Mutations in a minibinder against a Holothuria leucospilota protein

The target is a reverse transcriptase zinc-binding domain-containing protein from Holothuria leucospilota, or possibly one domain of it.

Target sequence: MRGTFRIMSTVGDVSQSSAGDLYRAIFDDLVGRVQPNDYASGPEVWRVVHSRSLDHRRRDLLWRIAHDAIVTNLKCLRWRLGDGICPRTGCTRWESVPHVFWQCGFVALLWEWFQVLADRLTFCNTWAVSQDYALYGLSPPPCNTSVRGILTFVSASIKLALWRDRCNIVFREEGKPADVVLASVRTEINSIQFISHMYILINKITFK

Starting binder sequence: NEEGIDKKELIEVASKLLEQKKFDEEVLEKMKKQLEKMSVKQLLQLILRLAMGPDDPESAEQIIKEVMKQN

Folding the sequences together gives this model.
Amino acid sequence: MRGTFRIMSTVGDVSQSSAGDLYRAIFDDLVGRVQPNDYASGPEVWRVVHSRSLDHRRRDLLWRIAHDAIVTNLKCLRWRLGDGICPRTGCTRWESVPHVFWQCGFVALLWEWFQVLADRLTFCNTWAVSQDYALYGLSPPPCNTSVRGILTFVSASIKLALWRDRCNIVFREEGKPADVVLASVRTEINSIQFISHMYILINKITFK
Amino acid sequence: NEEGIDKKELIEVASKLLEQKKFDEEVLEKMKKQLEKMSVKQLLQLILRLAMGPDDPESAEQIIKEVMKQN
Repeated sequence: MRGTFRIMSTVGDVSQSSAGDLYRAIFDDLVGRVQPNDYASGPEVWRVVHSRSLDHRRRDLLWRIAHDAIVTNLKCLRWRLGDGICPRTGCTRWESVPHVFWQCGFVALLWEWFQVLADRLTFCNTWAVSQDYALYGLSPPPCNTSVRGILTFVSASIKLALWRDRCNIVFREEGKPADVVLASVRTEINSIQFISHMYILINKITFK
Repeated sequence: NEEGIDKKELIEVASKLLEQKKFDEEVLEKMKKQLEKMSVKQLLQLILRLAMGPDDPESAEQIIKEVMKQN
């Protein structure tokens, strides 16, 4: 029940305490509801983050998601900056990392599209995209290695597009509707640049 | 021991996608043989377009023609 406590829900206590005490009370409650292990950091997540299918930009984003290093509005609230609320029009929920990439009503269109793509590429009709898959790549559908790589890259591309659009809202006031964000993902994965990138990444041997 | 994208795996996926488009069996076998002549880049493009596109065989034929022109 992340974000069940609003600043307004503690109004009575605020009348008897300083603004600093109010922030501490809200922050302590939020931290108590978010456990360190809520963000998976096990060996399975590590293997996904370091998948050969990912370029540096997508890998960096996945690493930041796995380590709770995405600076969302909810994290800014822990530093007493802003109201912690999702910046997307009409949303009233806390902007947590899971909210940005999965729980927000905005993102449903993109994951619904991904579900159709995954069904068709895997020939599996019993697998459903989950929050754990969307965030961490856990519990992937049964498929061959090539399809696994494609799905890993495409799901990372969805998350990258979602984060870029969210930052455009916050820093440029230039958010786009969900169908436009989805169209940009579809265009990217059909581009010559994406196809060449997937080919190079998969055939690369890394020595350090 | 991670293997990269494998052309044989892509041909397998493309073949199954074509089987779902309800081509005549003779036409289907001809199209499957063309998959072996495609590059990895062409197969990736074909797979993504077939998976994201309409299910009818006429649309699938158009996608194949467009991908083959990129030789």

All structures and binding outcomes here come from computational prediction, and none is an experimental measurement.

1. The first mutant carries Ile5→Glu, Ala51→Gly and Glu61→Ile, and comes out far behind the starting binder in the prediction. It cannot be placed reliably on the target. In the starting design, binder Ile5 rests against target Ser146, Met198 and Ile202, while binder Ala51 sits against Arg120 and Leu121 and hydrogen-bonds to Arg120 through its backbone. Glu61 has no lasting contact. A charge in a largely nonpolar site and a helix-loosening glycine are both plausible causes.

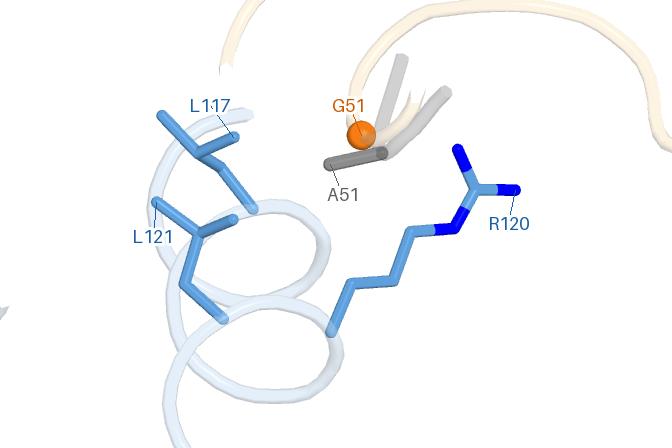
Ala51→Gly is shown near target Leu117, Arg120 and Leu121, with the old side chain gray, the new one orange and target residues blue. In every panel, a dashed line is a polar contact in that particular model; the text follows the consensus of the predictions, so the two can differ.

2. With Glu9→Ser and Leu50→Glu, predicted affinity is lower than for the starting binder. Glu9, in the binder's first helix, hydrogen-bonds to the side chain and backbone of target Ser146; the shorter serine engages only Asn144. Binder Glu50 makes a backbone hydrogen bond to target Arg120, which leucine only brushed, and binder Val13 gains Val147. These additions may not repay the lost bonds to Ser146.

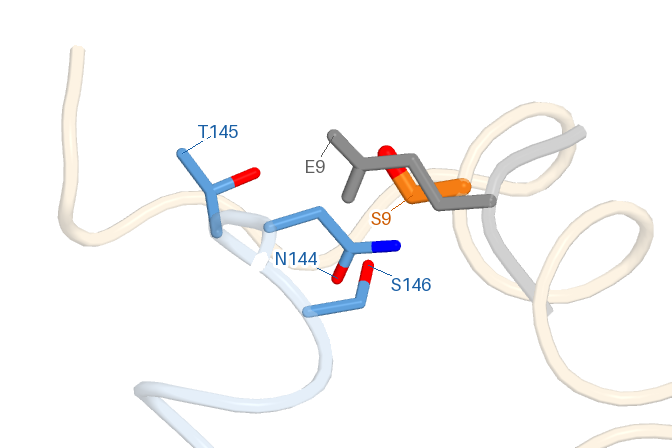
Glu9→Ser is shown with target Asn144, Thr145 and Ser146.

3. Leu10→Asp with Leu44→Lys is computed to be strongly unfavorable. Leu44, in the binder's third helix, lies against target Ile150 and Ile195, and Leu10 grazes Ser146 and Ile150. Both replacements hydrogen-bond to target Ser146, and the lysine meets Phe194, but the binder shifts, loosening the hold of its Ile5 and Asp6. Charges probably suit this isoleucine-lined surface poorly, even when they find polar partners.

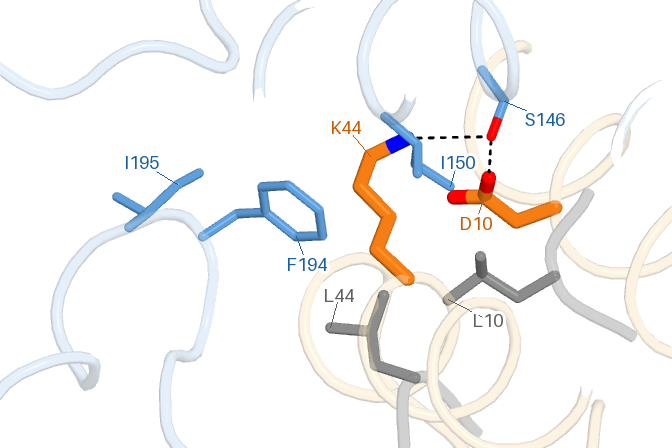
Leu44→Lys and Leu10→Asp appear beside target Ser146, Ile150, Phe194 and Ile195.

4. Under Val40→Phe, Leu48→Ile and Asp55→Tyr, the modelled interface deteriorates sharply. Binder Phe40 meets target Tyr199 as valine did, and binder Ile48 keeps Ile189 but loses Phe194. In the binder's loop, tyrosine gives up the salt bridge from Asp55 to target Arg120 and finds no stable partner. That lost ion pair is one candidate for the cost, though the mutations are not separated.

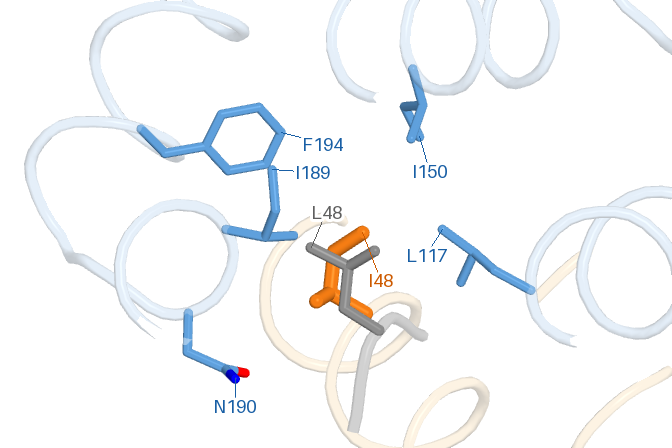
Leu48→Ile is drawn among target Leu117, Ile150, Ile189, Asn190 and Phe194.

5. Lys16→Arg with Lys41→Gln is predicted to improve binding, and the mutant replaces the starting design as the running best. Binder Arg16 lies against target Phe123, as the lysine did. Binder residue 41 trades contact with target Ile195 and a hydrogen bond to Ser196 for contact with Tyr199. Arginine's flat guanidinium and glutamine's amide can each sit well against an aromatic ring, so either may contribute.

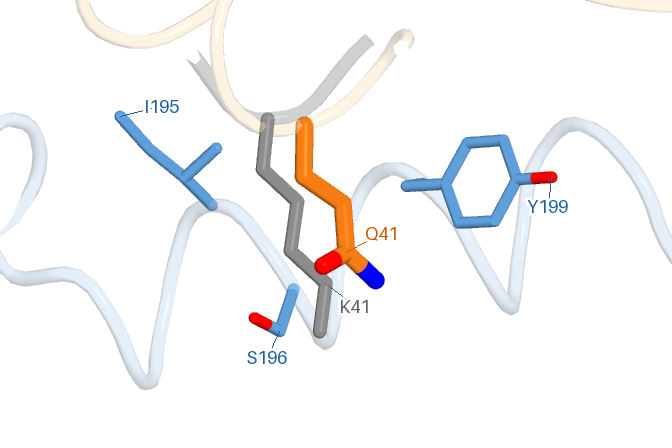
Lys41→Gln is shown with target Ile195, Ser196 and Tyr199.

6. For Glu2→Pro, Asp6→Met and Arg49→Lys, predicted affinity is higher than for the running best, and all three are carried forward. Binder residue 2 moves from target Arg148 to Phe207. Residue 6 gives up a backbone hydrogen bond to target Ser146, and its methionine reaches Tyr199, Ile202 and Asn203. Residue 49 only skims target Asn190, before and after. Replacing acids with nonpolar side chains along the target's C-terminal stretch plausibly outweighs the loss of binder Ile5's contact with Ile202 and Leu44's with Met198.

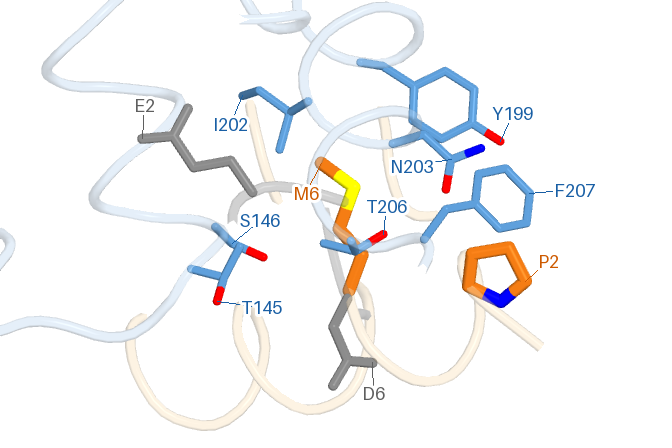
Asp6→Met and Glu2→Pro appear with target Ser146, Tyr199, Ile202, Asn203 and Phe207.

7. Gln45→Ala with Met52→Glu leaves predicted affinity about the same, and neither is kept. Binder Ala45 settles against target Ile195, which glutamine scarcely reached. Binder Glu52 keeps methionine's contact with target Trp113 and adds a salt bridge to Arg186 and a hydrogen bond to Asn190. Meanwhile binder Met6, Leu48 and Ala51 lose contact with Tyr199, Ile189 and Arg120 respectively, so gains and losses may cancel.

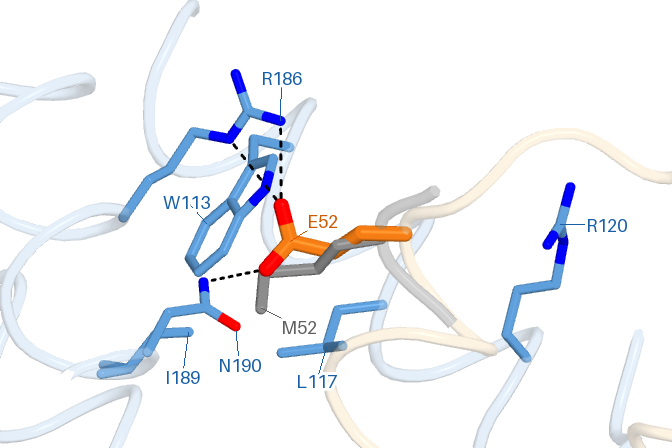
Met52→Glu is drawn with target Trp113, Arg186 and Asn190.

8. The mutant with Val40→Gly and Leu48→Ile comes out level in the prediction, and the running best stands. Binder Gly40 nearly lets go of target Tyr199, and Ile48 has only glancing contacts around Ile189. Binder Gln41 gains Ser196 and Leu44 regains Met198, while Leu10 loses Ser146. Isoleucine at 48 appears tolerable, which shifts suspicion in mutant 4 toward the other mutations, although the background differs.

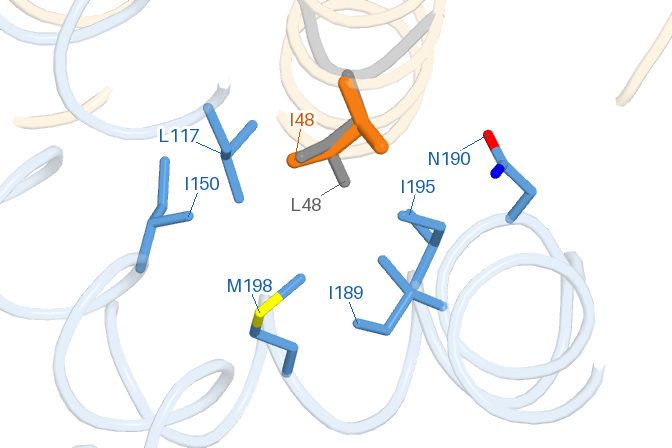
Leu48→Ile is shown among target Ile150, Ile189, Asn190, Ile195 and Met198.

9. Leu17→Tyr, Lys49→Leu and Ala51→Gly are predicted to impair binding severely. No dependable binding position emerges. In the running best, binder Leu17 lies against target Arg120 and Phe123, with Ala51 also against Arg120 and Lys49 at the fringe. Tyrosine could crowd this site, and glycine removes alanine's methyl group. Mutant 1 also combines Gly51 with an uncertain placement, which suggests a shared cause without proving it.

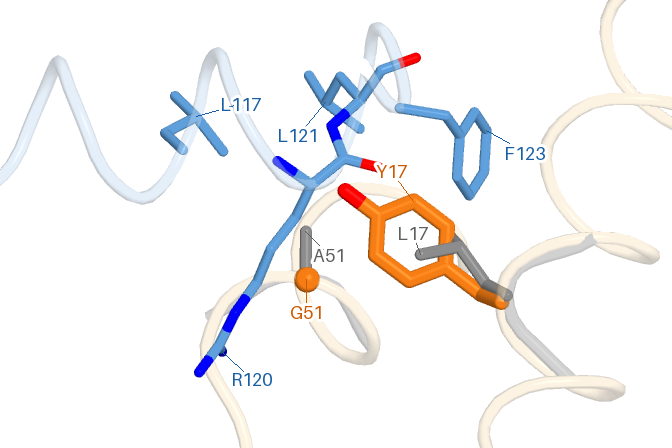
Leu17→Tyr and Ala51→Gly are laid onto the earlier design's pose, beside target Leu117, Arg120, Leu121 and Phe123.

10. With Leu48→Ile, Lys49→Leu and Ala51→Leu, predicted affinity is much lower. Binder Leu51 keeps alanine's contacts and adds target Leu117, Ile48 adds Asn190 and Phe194, and Leu49 has no regular partner. Farther off, binder Pro2 leaves Phe207 and Met6 leaves Tyr199 and Asn203. Since Ile48 is tolerated in mutant 8, bulk at 51 or loss of the lysine is the likelier cause.

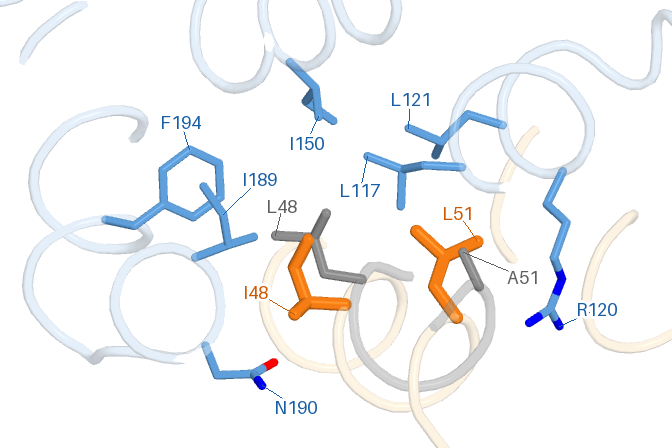
Ala51→Leu and Leu48→Ile are drawn with target Leu117, Arg120, Leu121, Ile189, Asn190 and Phe194.

11. The combination of Pro2→Trp, Glu12→Gln and Leu48→Ala falls far behind in the prediction. Binder Trp2 meets target Ile202 and Thr206 instead of Phe207, while residue 12 stays marginal to Asn144. Alanine hardly reaches target Ile189 and may leave a gap where binder Leu48 sat. Binder Met6 also loses Tyr199 and Val13 loses Phe123, so the damage cannot be pinned on one site.

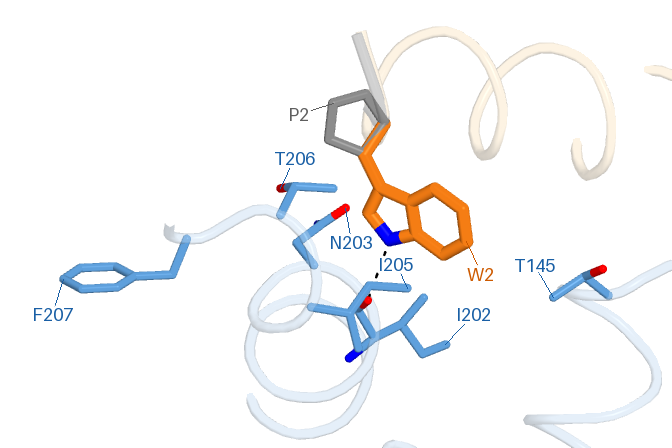
Pro2→Trp is shown with target Ile202, Thr206 and Phe207.

12. Leu48→Ser with Asn71→Ser is computed to be highly unfavorable. The binder's terminal residue 71 stays clear of the target in either form, so position 48 is the probable cause. Serine there exchanges nonpolar contact with target Ile189 for a hydrogen bond to Asn190, and binder Pro2 and Met6 lose contacts too. A small polar side chain seems a poor substitute for leucine's hydrophobic bulk.

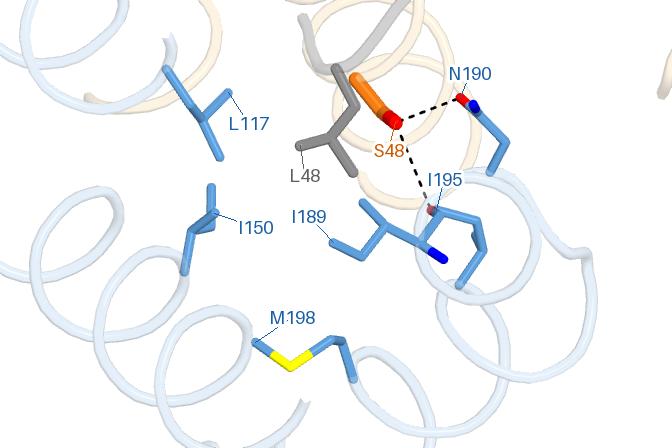
Leu48→Ser appears among target Leu117, Ile150, Ile189, Asn190 and Ile195.

13. After Gln45→Glu, Leu48→Ser and Ala51→Trp, the modelled interface deteriorates drastically. The binder's placement is too uncertain to read new contacts. Ser48 again removes the leucine that meets target Ile189, tryptophan puts a large ring where binder Ala51 fits against Arg120 and Leu121, and Glu45 brings a charge near Ile192 and Ile195. Any of these could contribute.

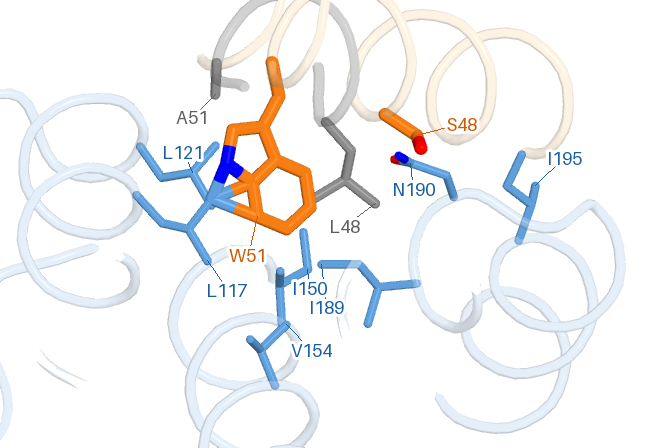
Ala51→Trp and Leu48→Ser are shown with target Leu117, Leu121, Ile150, Ile189 and Asn190.

14. For Pro2→Ile, Gln45→Phe and Leu48→Gln, predicted affinity is far lower. Binder Ile2 trades target Phe207 for Ile205 and Thr206, Phe45 rests on Ile195, and Met6 loses Tyr199. Binder Gln48 still touches target Ile189 and hydrogen-bonds to its backbone and to Asn190. As with serine, new hydrogen bonds may not repay placing a polar group in this mostly nonpolar site, though the other mutations could share the cost.

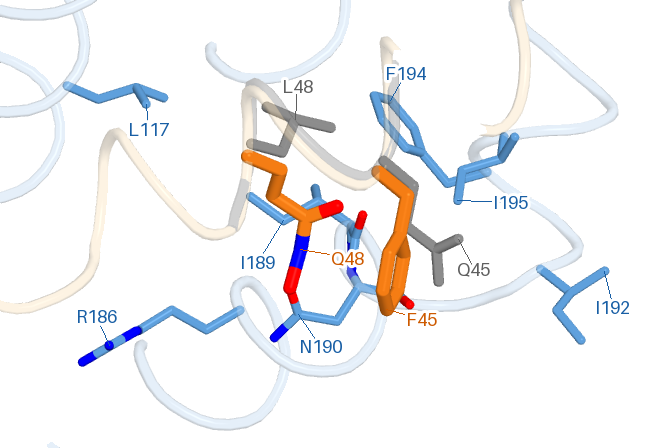
Leu48→Gln and Gln45→Phe are drawn with target Ile189, Asn190, Ile192 and Ile195.

15. Val13→Ile, Val40→Ile and Gln41→Asn together are predicted to impair binding. Binder Ile13 keeps target Phe123 and adds Val147, and Ile40 retains Tyr199. The shorter Asn41 meets target Ile195 instead of Tyr199. Losing glutamine's contact with that ring may matter, but these modest changes do not clearly explain the decline.

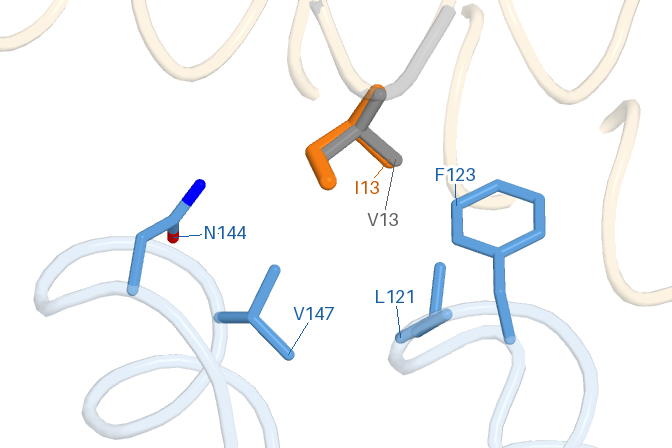
Val13→Ile is shown beside target Leu121, Phe123, Asn144 and Val147.

16. Gly4→Lys with Met52→Glu is computed to be roughly neutral, so the running best is retained. Binder residue 4 has no persistent target contact in either form. Glu52 again keeps target Trp113 and bonds to Arg186 and Asn190. With mutant 7, this suggests that glutamate and methionine serve about equally here, perhaps because stripping water from the charge offsets the salt bridge.

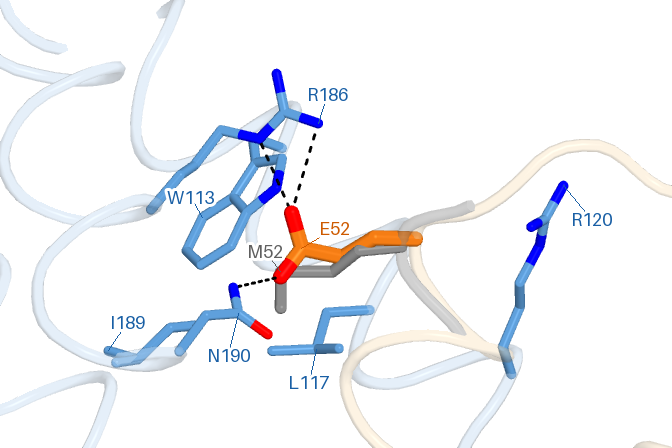
Met52→Glu appears with target Trp113, Arg120, Arg186 and Asn190.

17. With Met6→Asp, Gln45→Trp and Gly53→Asp, the mutant comes out behind in the prediction. Binder Asp6 recovers its backbone hydrogen bond to target Ser146 but gives up Tyr199, Ile202 and Asn203, and Pro2 loses Phe207. Binder Trp45 hydrogen-bonds to the backbone of target Asn190. In the binder's loop, Asp53 lacks glycine's backbone bond to Arg120, and Ala51 loses nonpolar contact with that arginine. The result fits a preference for Met6, Gly53 or both.

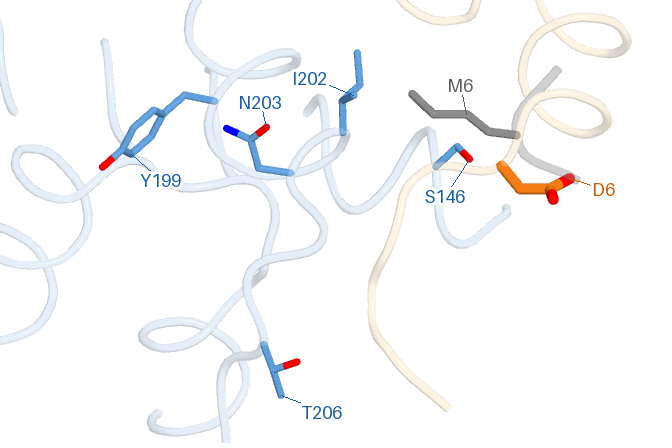
Met6→Asp is drawn with target Ser146, Tyr199, Ile202 and Asn203.

18. Val13→Ile, Arg16→Gln and Leu17→Ala give lower predicted affinity. Binder Ile13 again adds target Val147, Gln16 stays against Phe123, and binder Ile47 gains Leu121. Alanine at 17, however, loses Arg120 and only grazes Phe123. Thinner cover of that ring is a reasonable explanation, but Ile13 also occurs in mutant 15 and may carry a cost itself.

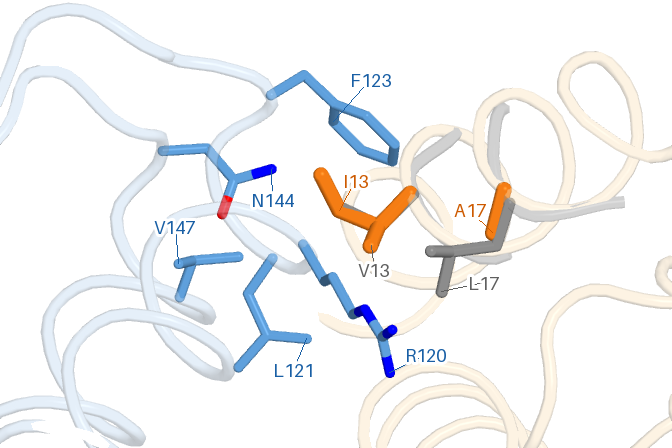
Val13→Ile and Leu17→Ala are shown with target Arg120, Leu121, Phe123 and Val147.

The best design overall is mutant 6, which carries Glu2→Pro, Asp6→Met, Lys16→Arg, Lys41→Gln and Arg49→Lys. Its predicted affinity is higher than the starting binder's, and its interface is modelled with confidence.

Final binder sequence: NPEGIMKKELIEVASRLLEQKKFDEEVLEKMKKQLEKMSVQQLLQLILKLAMGPDDPESAEQIIKEVMKQN

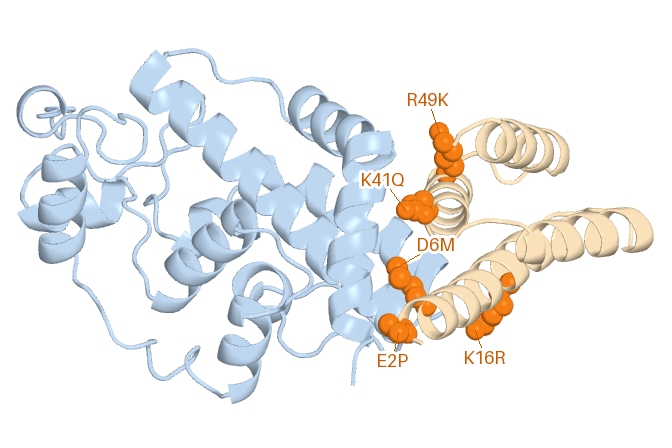
The whole final complex is shown with the target pale blue, the binder pale orange and side chains that differ from the start as orange spheres.

The predictions favor a largely nonpolar interface built from the binder's first and third helices, though no mutation is tested alone. On the first helix, they favor Pro2 against target Phe207 and a long nonpolar side chain, Met6, against Tyr199, Ile202 and Asn203. Binder Glu9 has the reach to hydrogen-bond to target Ser146, and Val13, Arg16, Leu17 and Gln20 gather around target Phe123.

On the third helix, they favor Gln41 beside target Tyr199, and leucine-sized hydrophobic side chains at 44, against Ile150 and Ile195, and at 48, against Ile189. Binder Ala51 and the loop residue Gly53 offer backbone hydrogen bonds to target Arg120 and are best left as they are. Position 52 accepts methionine or glutamate beside target Trp113, and positions 4, 40 and 45 show some latitude.

The predictions argue against charges at binder positions 10 and 44, small or polar side chains at 48, and either glycine or bulk at 51. Changes to Ile5, Leu17 and Asp55 also warrant caution. On this target, hydrogen bonds gained at the expense of nonpolar contact repeatedly fail to raise predicted affinity.